# Side-chain changes in an antibody Fv against a RelE/ParE toxin

The target is a RelE/ParE family toxin from a Xanthomonadaceae toxin-antitoxin system.

Target sequence: MKPAHWRPLARSDAEEAAAWYGEQGGPALELAFADALESATKTIARHPAIGSSRHAALLKLQDMRFWPLKGFPYLIFYVERETHVDLWRVLHAQRDIPAWMQESM

Starting Fv, numbered sequentially along each chain: VH: QITLKESGPTLVKPTQTLTLTCTFSGFSLSTSGVVLSWIRQPPGKALEWLASILHNGTTYYNPSLKSRLTVTKDTSKNQVVLTMTNMDPVDTATYYCAREEDTSYGYWGQGTLVTVSS VL: DIQMTQSPSSLSTSVGDRVTITCRASQDIKDDVAWYQQKPGKAPKLLIYDAKKLQSGVASRFSGSGSGTDFTFTISSLQPEDVATYFCQQTYDTASTFGQGTKLEIK

Modelled complex:
């Protein structure tokens, strides 16, 4: 396993999404989102190669993978490093590819 | 309904190579997030994880045994195959295949007892 | 690798009694523990995951608690069908390890 390291923007993404679900469906829905996020993060840490890399060529990020949150339309974008996994973003599946990702490619 | 079943020889001589097949149904190994593992249990002892294979074919091996283990898949047959070389009487155990469900093993085969004896 | 030390190794008690089994991890594994029931000649059955979450279809008399290195599995009121061996698993590392088990019997 490789422990997950939350980059600042990924943490902000997750907090904003959780807050939104809390506003829409109350504390129970917010907790369900947090649980789905925790489960997905554990899976990535145990099996860093599990995520899809189908967007890697499009994003010019050869090492970038993504993994879905179960029951929510969100993806975790991450990169496997030698000793850990970097969590880069937590984005809605229908969200356009962010400009920062295109520029950093 | 998800099912898994182990098959292969029940008696193996020391130094021989063991080949076990896990045949499963109710899911495809190519399904995103599927992880299958081989786990063994010597009689009266703790379970020991041997190897895992991911839906994309990536494999992980128990470091203490990795030189002896190979796991392969045949997606068209819904099969995963464990090969373990240079068997020894201490390798006598029930061998299970199991599917990981949210980081834990929610689905198990019935297991197959493999005895290593001259 | 991460060692899971389970106690007691066996336990004999009465129907209706509260049963407590413990596991200690050799390092901080957060809440990454699963608990299994295994009856003779059968495959293990998952009861608890992530230290305290009940697997679907599992009776509510089973529960788990703990975090870090010390974990507890509890049967609130022992039933005759609960005679089995119980063991923990750390799910923190890809190289999972298991406790040696607790054989539970009824007096």
């Amino acid at each position: 396993m490789k422990p997950a390291h939350w980059r600042p923007l990924a943490r902000s993404d997750a907090e904003e999404a959780a807050a939104w679900y809390g506003e829409q469906g109350g504390p129970a829905l917010e907790l369900a989102f947090a649980d789905a996020l925790e489960s997905a993060t554990k899976t990535i840490a145990r099996h860093p190669a599990i995520g899809s890399s189908r967007h890697a060529a499009l994003l010019k990020l050869q090492d970038m993978r993504f993994w879905p949150l179960k029951g929510f339309p969100y993806l975790i974008f991450y990169v496997e490093r030698e000793t850990h996994v970097d969590l880069w973003r937590v984005l809605h599946a229908q969200r356009d590819i962010p400009a920062w990702m295109q520029e950093s490619m | 309904q998800i099912t898994l079943k182990e098959s292969g020889p029940t008696l193996v001589k020391p130094t021989q190579t063991l080949t076990l097949t896990c045949t499963f149904s109710g899911f495809s190994l190519s399904t995103s997030g599927v992880v299958l593992s081989w786990i063994r249990q010597p009689p009266g002892k703790a379970l020991e994880w041997l190897a895992s294979i991911l839906h994309n074919g990536t494999t992980y091996y128990n470091p203490s045994l990795k030189s002896r283990l190979t796991v392969t898949k045949d997606t068209s047959k819904n099969q995963v195959v464990l090969t373990m070389t240079n068997m020894d009487p201490v390798d006598t155990a029930t061998y299970y295949c199991a599917r990981e469900e949210d980081t834990s093993y929610g689905y198990w085969g019935q297991g197959t007892l493999v005895t290593v004896s001259s | 690798d991460i060692q899971m030390t389970q106690s007691p190794s066996s336990l004999s008690t009465s129907v209706g009694d509260r049963v407590t089994i413990t596991c200690r991890a050799s390092q901080d594994i957060k809440d990454d523990v699963a608990w299994y029931q295994q009856k003779p000649g059968k495959a293990p059955k998952l009861l608890i995951y992530d230290a305290k979450k009940l697997q679907s279809g599992v009776a509510s008399r089973f529960s788990g608690s703990g975090s870090g290195t010390d974990f507890t599995f509890t049967i609130s009121s022992l039933q005759p069908e609960d005679v089995a061996t119980y063991f923990c698993q750390q799910t923190y590392d890809t190289a999972s390890t298991f406790g040696q088990g607790t054989k539970l019997e009824i007096k």

Every structure and effect on binding described here comes from computation, not from experiment.

## Heavy-chain loops at target H47 and W67

The first design carries heavy Y60E in CDR-H2, where the tyrosine rests against target H47. Should this change be made, recognition of the target is predicted to improve greatly. The glutamate keeps that contact and adds a hydrogen bond to the histidine, which probably outweighs heavy L54 losing touch with target H47 and A49. This design becomes the running best.

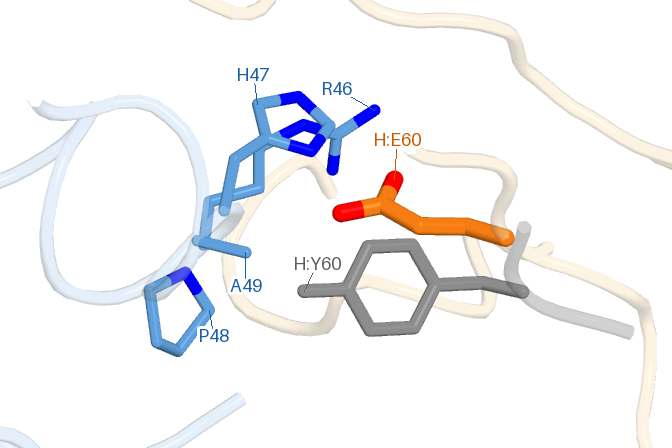
Heavy Y60E near target R46, H47 and A49, with the old side chain gray, the new one orange and target residues blue. Throughout, dashed lines are the polar contacts of just the one model drawn; the description keeps to bonds found in a majority of the models.

Heavy S32F replaces a CDR-H1 serine that grazes target W67. According to the structural model, it leaves binding essentially unaffected. The ring lies against target S52, W67 and P68, but this added contact brings no evident benefit, and the serine stays.

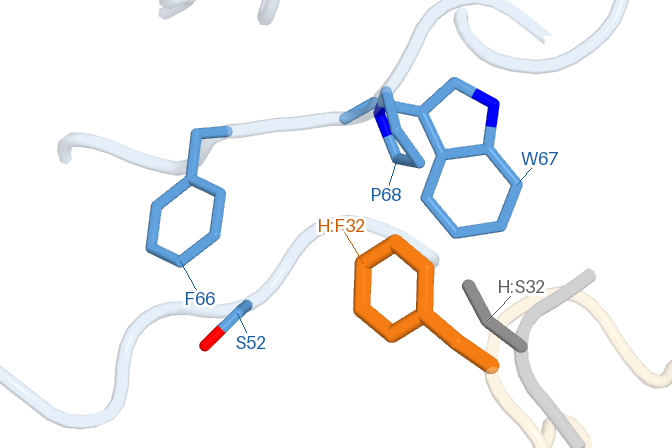
Heavy S32F with target S52, F66, W67 and P68.

Heavy E100T alters a CDR-H3 glutamate that forms a salt bridge with target R46 and a hydrogen bond with target H47. If so edited, the Fv is expected to bind far less strongly. Threonine makes no stable target contact, probably because it is too short and lacks the charge to pair with arginine.

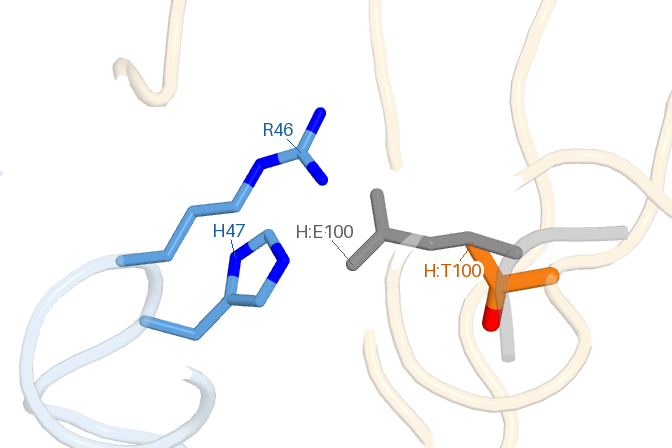
Heavy E100T with target R46 and H47.

Heavy E60V + light Y92F changes the glutamate bonded to target H47 and a CDR-L3 tyrosine lying against target M1. Should both changes be made, predicted recognition deteriorates sharply. The phenylalanine still meets target M1, whereas the valine loses the histidine, making the heavy-chain change the likelier cause.

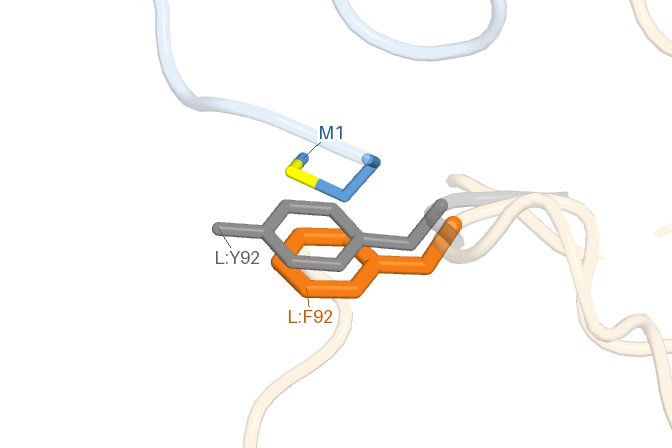
Light Y92F with target M1.

## Around target K42, R46 and H47

Light T91V alters a CDR-L3 residue whose backbone hydrogen-bonds to target R46. In the model, binding stays about the same. Valine adds contact with the arginine and preserves the bond, as expected for a main-chain interaction. The change is not carried forward.

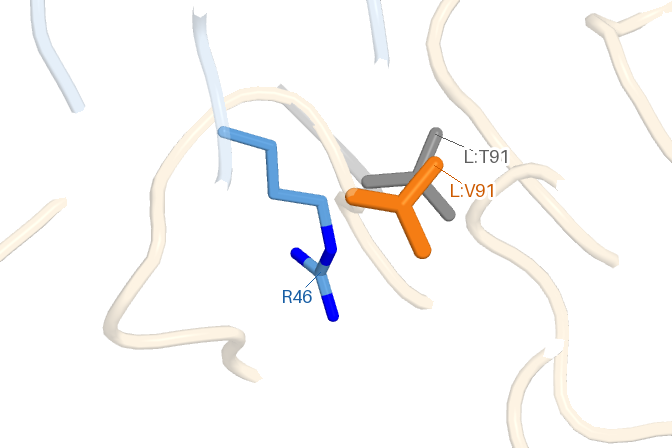
Light T91V with target R46.

Light S96Q lengthens a CDR-L3 side chain that hydrogen-bonds to target R46 in the running best. With this change, the Fv is predicted to bind less strongly. Glutamine still bonds to the arginine and presses against it, but hydrogen bonds from light D93 to target R46 and from light T94 to target M1 disappear. The larger residue may displace its neighbors.

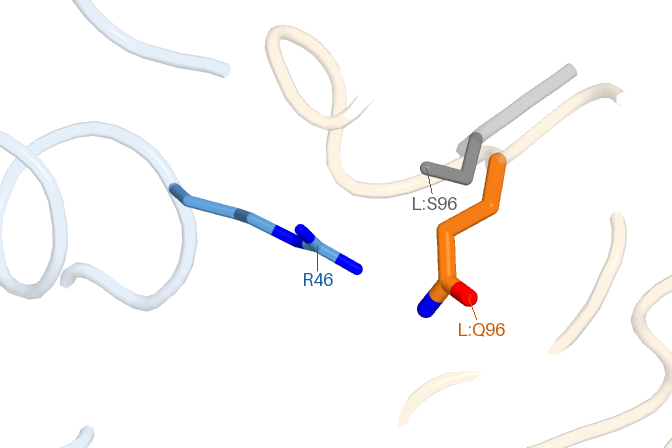
Light S96Q with target R46.

Heavy E60Y + heavy Y105F restores the tyrosine beside target H47 and alters a CDR-H3 residue that skims target R46. Should this pair be introduced, recognition is expected to deteriorate. Heavy Y60 bonds to the backbone of target A49, heavy L54 regains its earlier contacts, and heavy F105 has no lasting contact. As the first design suggests, the missing hydrogen bond to target H47 is the probable cost.

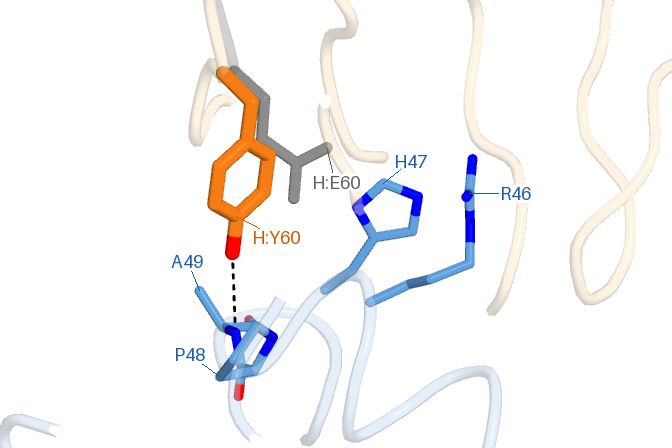
Heavy E60Y with target R46, H47 and A49.

Light D31W replaces a CDR-L1 aspartate that pairs with target K42 but sits near the like-charged target E38. The model indicates little effect on binding. Tryptophan lies against target E38, while heavy T103 and light T91 gain hydrogen bonds to target K42. These gains and the relief of repulsion may offset the lost salt bridge. The running best still carries only heavy Y60E.

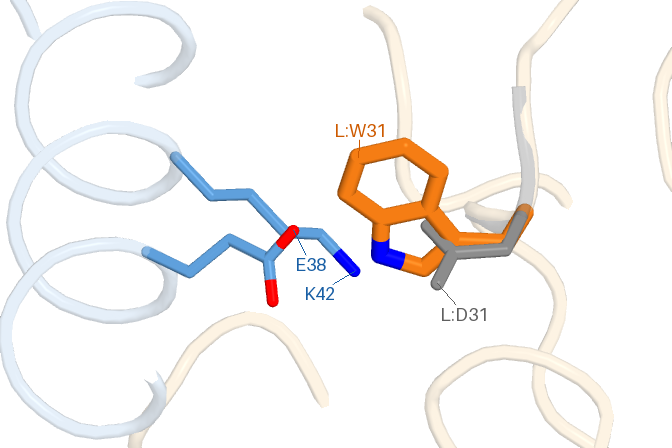
Light D31W with target E38 and K42.

## CDR-H2 and the surface near target I50

Heavy L54P + light Y92Q replaces residues that touch target I50 and M1, respectively. If edited this way, the Fv is predicted to bind far less strongly. No reliable bound structure emerges, so contacts cannot explain the result. Proline may distort CDR-H2, but neither change is tested alone.

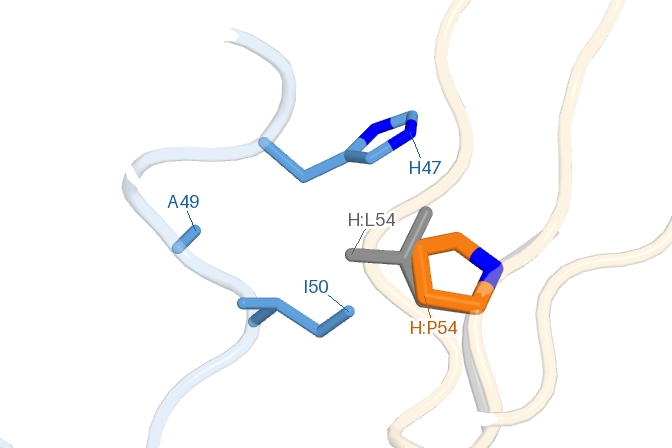
Heavy L54P with target H47, A49 and I50.

Heavy S32F + heavy H55W changes the serine near target W67 and a CDR-H2 histidine that touches target I50 and W67 and bonds to the backbone of the former. According to the structural model, the pair increases binding. Tryptophan keeps that bond and meets target S52, while phenylalanine covers target S52, W67 and P68. Since heavy S32F alone is neutral, the gain seems to need the tryptophan, by itself or together with the other ring. Both changes enter the running best.

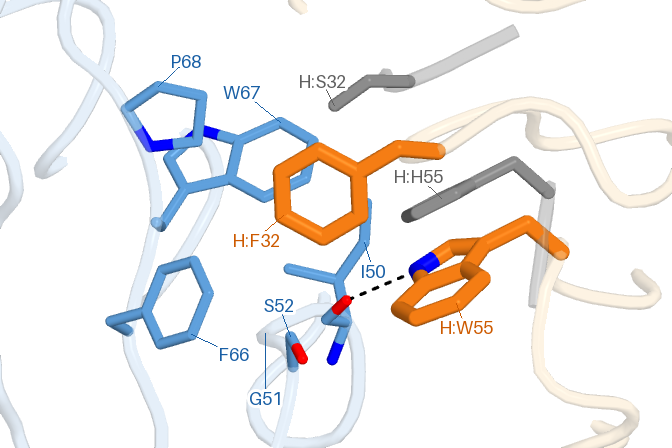
Heavy S32F + heavy H55W with target I50, S52, W67 and P68.

Heavy T59K + heavy Y105F alters a CDR-H2 residue with no stable target contact and the tyrosine that skims target R46. Should both be made, predicted recognition continues almost unaltered. Neither new side chain engages the target appreciably, which may explain the tolerance. Elsewhere, light S96 bonds to target R46 and heavy L54 leaves target A49. Neither change is kept.

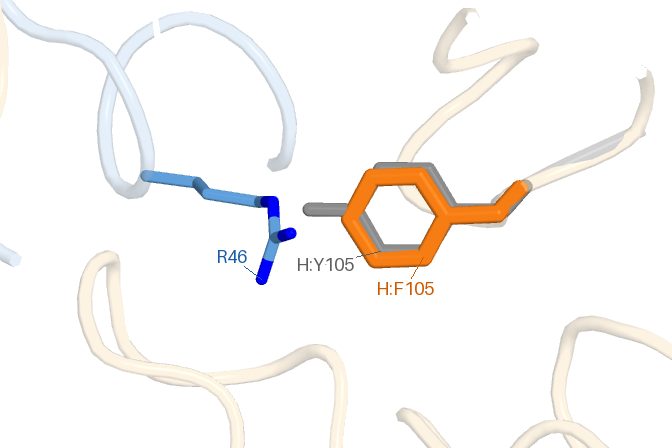
Heavy Y105F with target R46.

## CDR-H3 and the target helix

Heavy T103I replaces a CDR-H3 threonine resting on target R46. The edited Fv is expected to bind about as strongly. Isoleucine also reaches target K42 and T43, but the salt bridge from heavy D102 to target K70 is lost. The extra contact yields no net gain, and the threonine stays.

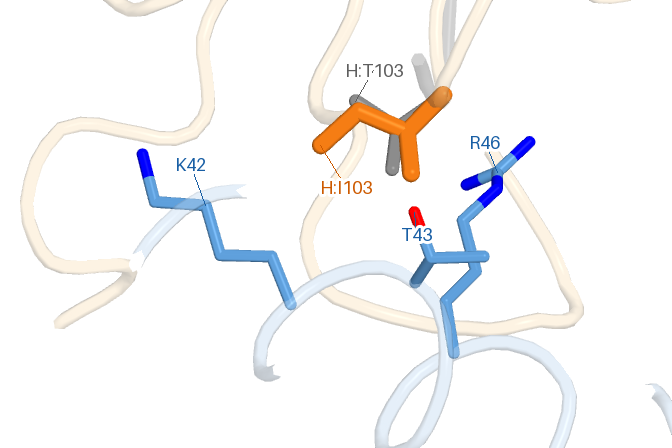
Heavy T103I with target K42, T43 and R46.

Heavy V35W + heavy E100H changes a CDR-H1 valine touching target H47 and the glutamate that holds target R46 and H47. Modelled binding decreases greatly, and the complex is too uncertain for contacts to be assigned. Loss of the acid would fit the result for heavy E100T, though tryptophan may also crowd the site.

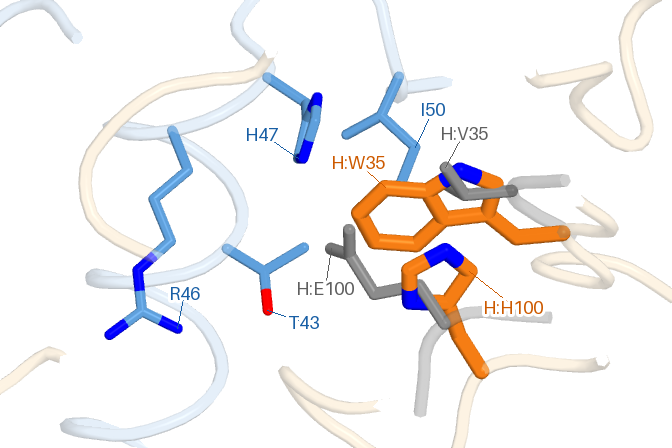
Heavy V35W + heavy E100H with target T43, R46, H47 and I50.

Heavy T103I + light D32N alters the threonine on target R46 and a CDR-L1 aspartate salt-bridged to target K42. If given both changes, the Fv is predicted to bind roughly as well as before. Isoleucine again spreads along the helix, and asparagine touches the lysine without pairing charges. That salt bridge appears dispensable here, perhaps because light D31 and D50 remain. The running best is unchanged.

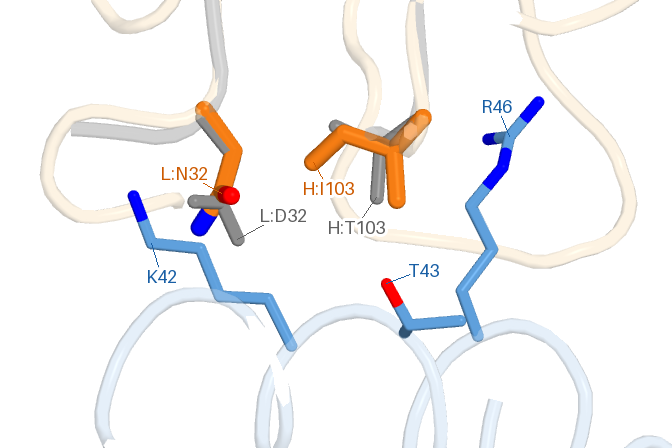
Heavy T103I + light D32N with target K42, T43 and R46.

Heavy L29M + heavy G106A changes residues in CDR-H1 and CDR-H3 that have no persistent target contact. Should they be made, recognition is predicted to improve. Neither new residue engages the target, but heavy F32 now meets target G51, heavy T103 meets target T43, and light S96 bonds to target R46. An indirect effect on loop shape is plausible, although the two changes cannot be separated. Both join the running best.

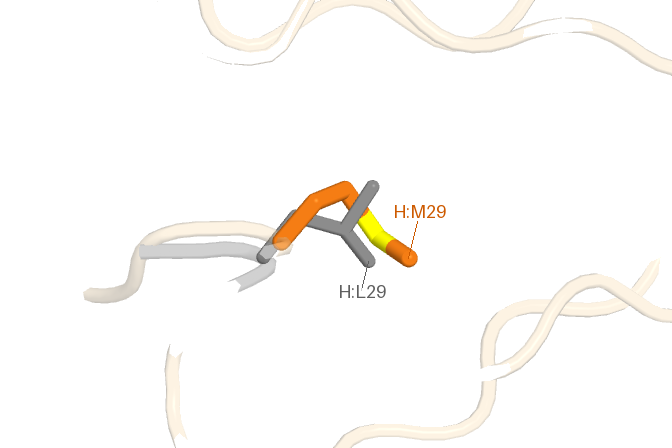
Heavy L29M, with no target residue close enough to be drawn.

## CDR-H2 along the target loop from H47 to S52

Heavy W55V + light D93S replaces the tryptophan that touches target S52 and bonds to the backbone of target I50, along with an aspartate bonded to the backbone of target M1. According to the model, binding decreases greatly. Both bonds vanish, valine touches target W67 instead, and heavy F32 loses target G51 and S52. New contacts elsewhere, including a bond from heavy D102 to target S39, apparently fail to compensate. Either change could be responsible.

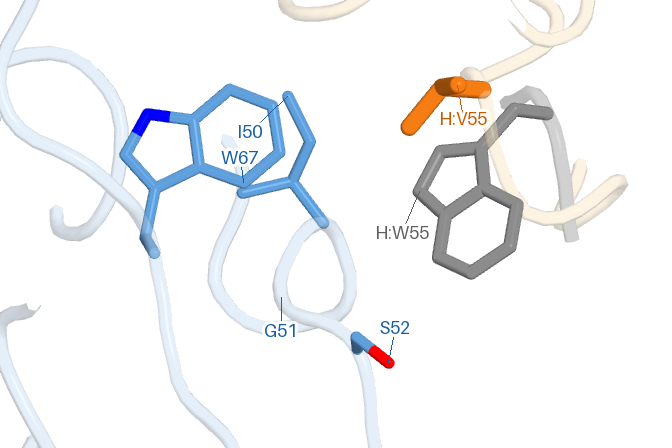
Heavy W55V with target I50, G51, S52 and W67.

Heavy E60L replaces the CDR-H2 glutamate bonded to target H47. If edited this way, the Fv is expected to bind far less strongly. Leucine only brushes the histidine, and light S96 loses its bond to target R46. Like tyrosine and valine at this position, leucine makes no hydrogen bond to the histidine, which supports that bond as the source of glutamate's advantage.

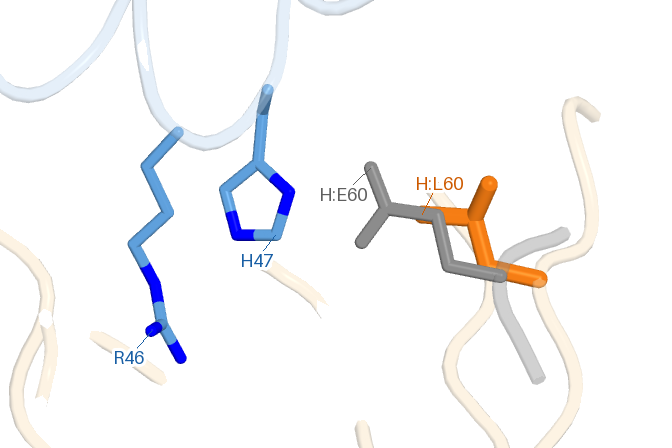
Heavy E60L with target R46 and H47.

Heavy G57D alters a CDR-H2 glycine with no stable target contact. Should it be made, predicted recognition remains much the same. The aspartate finds no partner either. Heavy F32, L54 and T103 lose touch with target G51, A49 and T43, respectively, suggesting that these contacts matter little. The glycine stays.

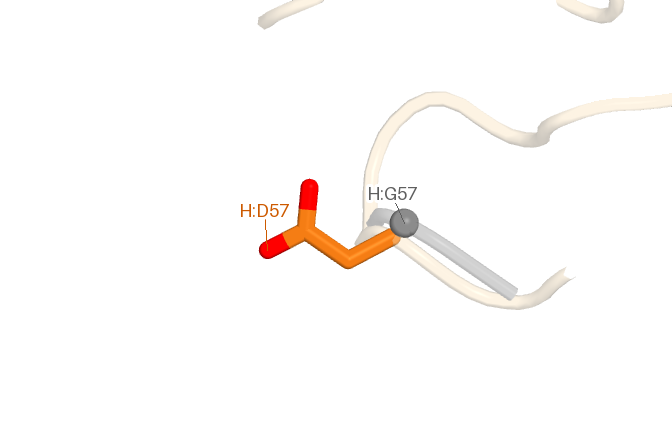
Heavy G57D, with no target residue near enough to be shown.

## The whole interface

The best design overall carries heavy L29M + S32F + H55W + Y60E + G106A and the original light chain. It is predicted to bind far better than the starting Fv, and its interface is modelled with confidence.

Its sequence: VH: QITLKESGPTLVKPTQTLTLTCTFSGFSMSTFGVVLSWIRQPPGKALEWLASILWNGTTEYNPSLKSRLTVTKDTSKNQVVLTMTNMDPVDTATYYCAREEDTSYAYWGQGTLVTVSS VL: DIQMTQSPSSLSTSVGDRVTITCRASQDIKDDVAWYQQKPGKAPKLLIYDAKKLQSGVASRFSGSGSGTDFTFTISSLQPEDVATYFCQQTYDTASTFGQGTKLEIK

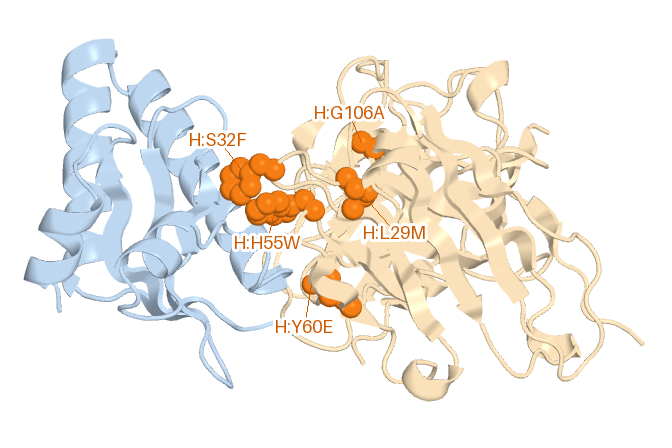
The final complex, with the target pale blue, the binder pale orange and side chains that differ from the start as orange spheres.

The predictions favor a binder anchored on target R46 and H47, with glutamate at heavy 100 to engage both and glutamate at heavy 60 to hydrogen-bond to the histidine. They also favor phenylalanine at heavy 32 together with tryptophan at heavy 55, over target I50 to S52 and F66 to P68, and methionine at heavy 29 together with alanine at heavy 106, away from direct contact. In the light chain, a small serine at position 96 suits target R46 better than glutamine, while the acids around target K42 tolerate a loss at either light 31 or light 32.

The predictions argue most clearly against replacing either anchoring glutamate. On evidence from paired changes only, they also caution against proline at heavy 54, glutamine at light 92, tryptophan at heavy 35, and giving up the bonds from heavy 55 and light 93 to the target backbone. Extra nonpolar contact alone, whether at heavy 32, heavy 103 or light 91, brings no clear predicted gain.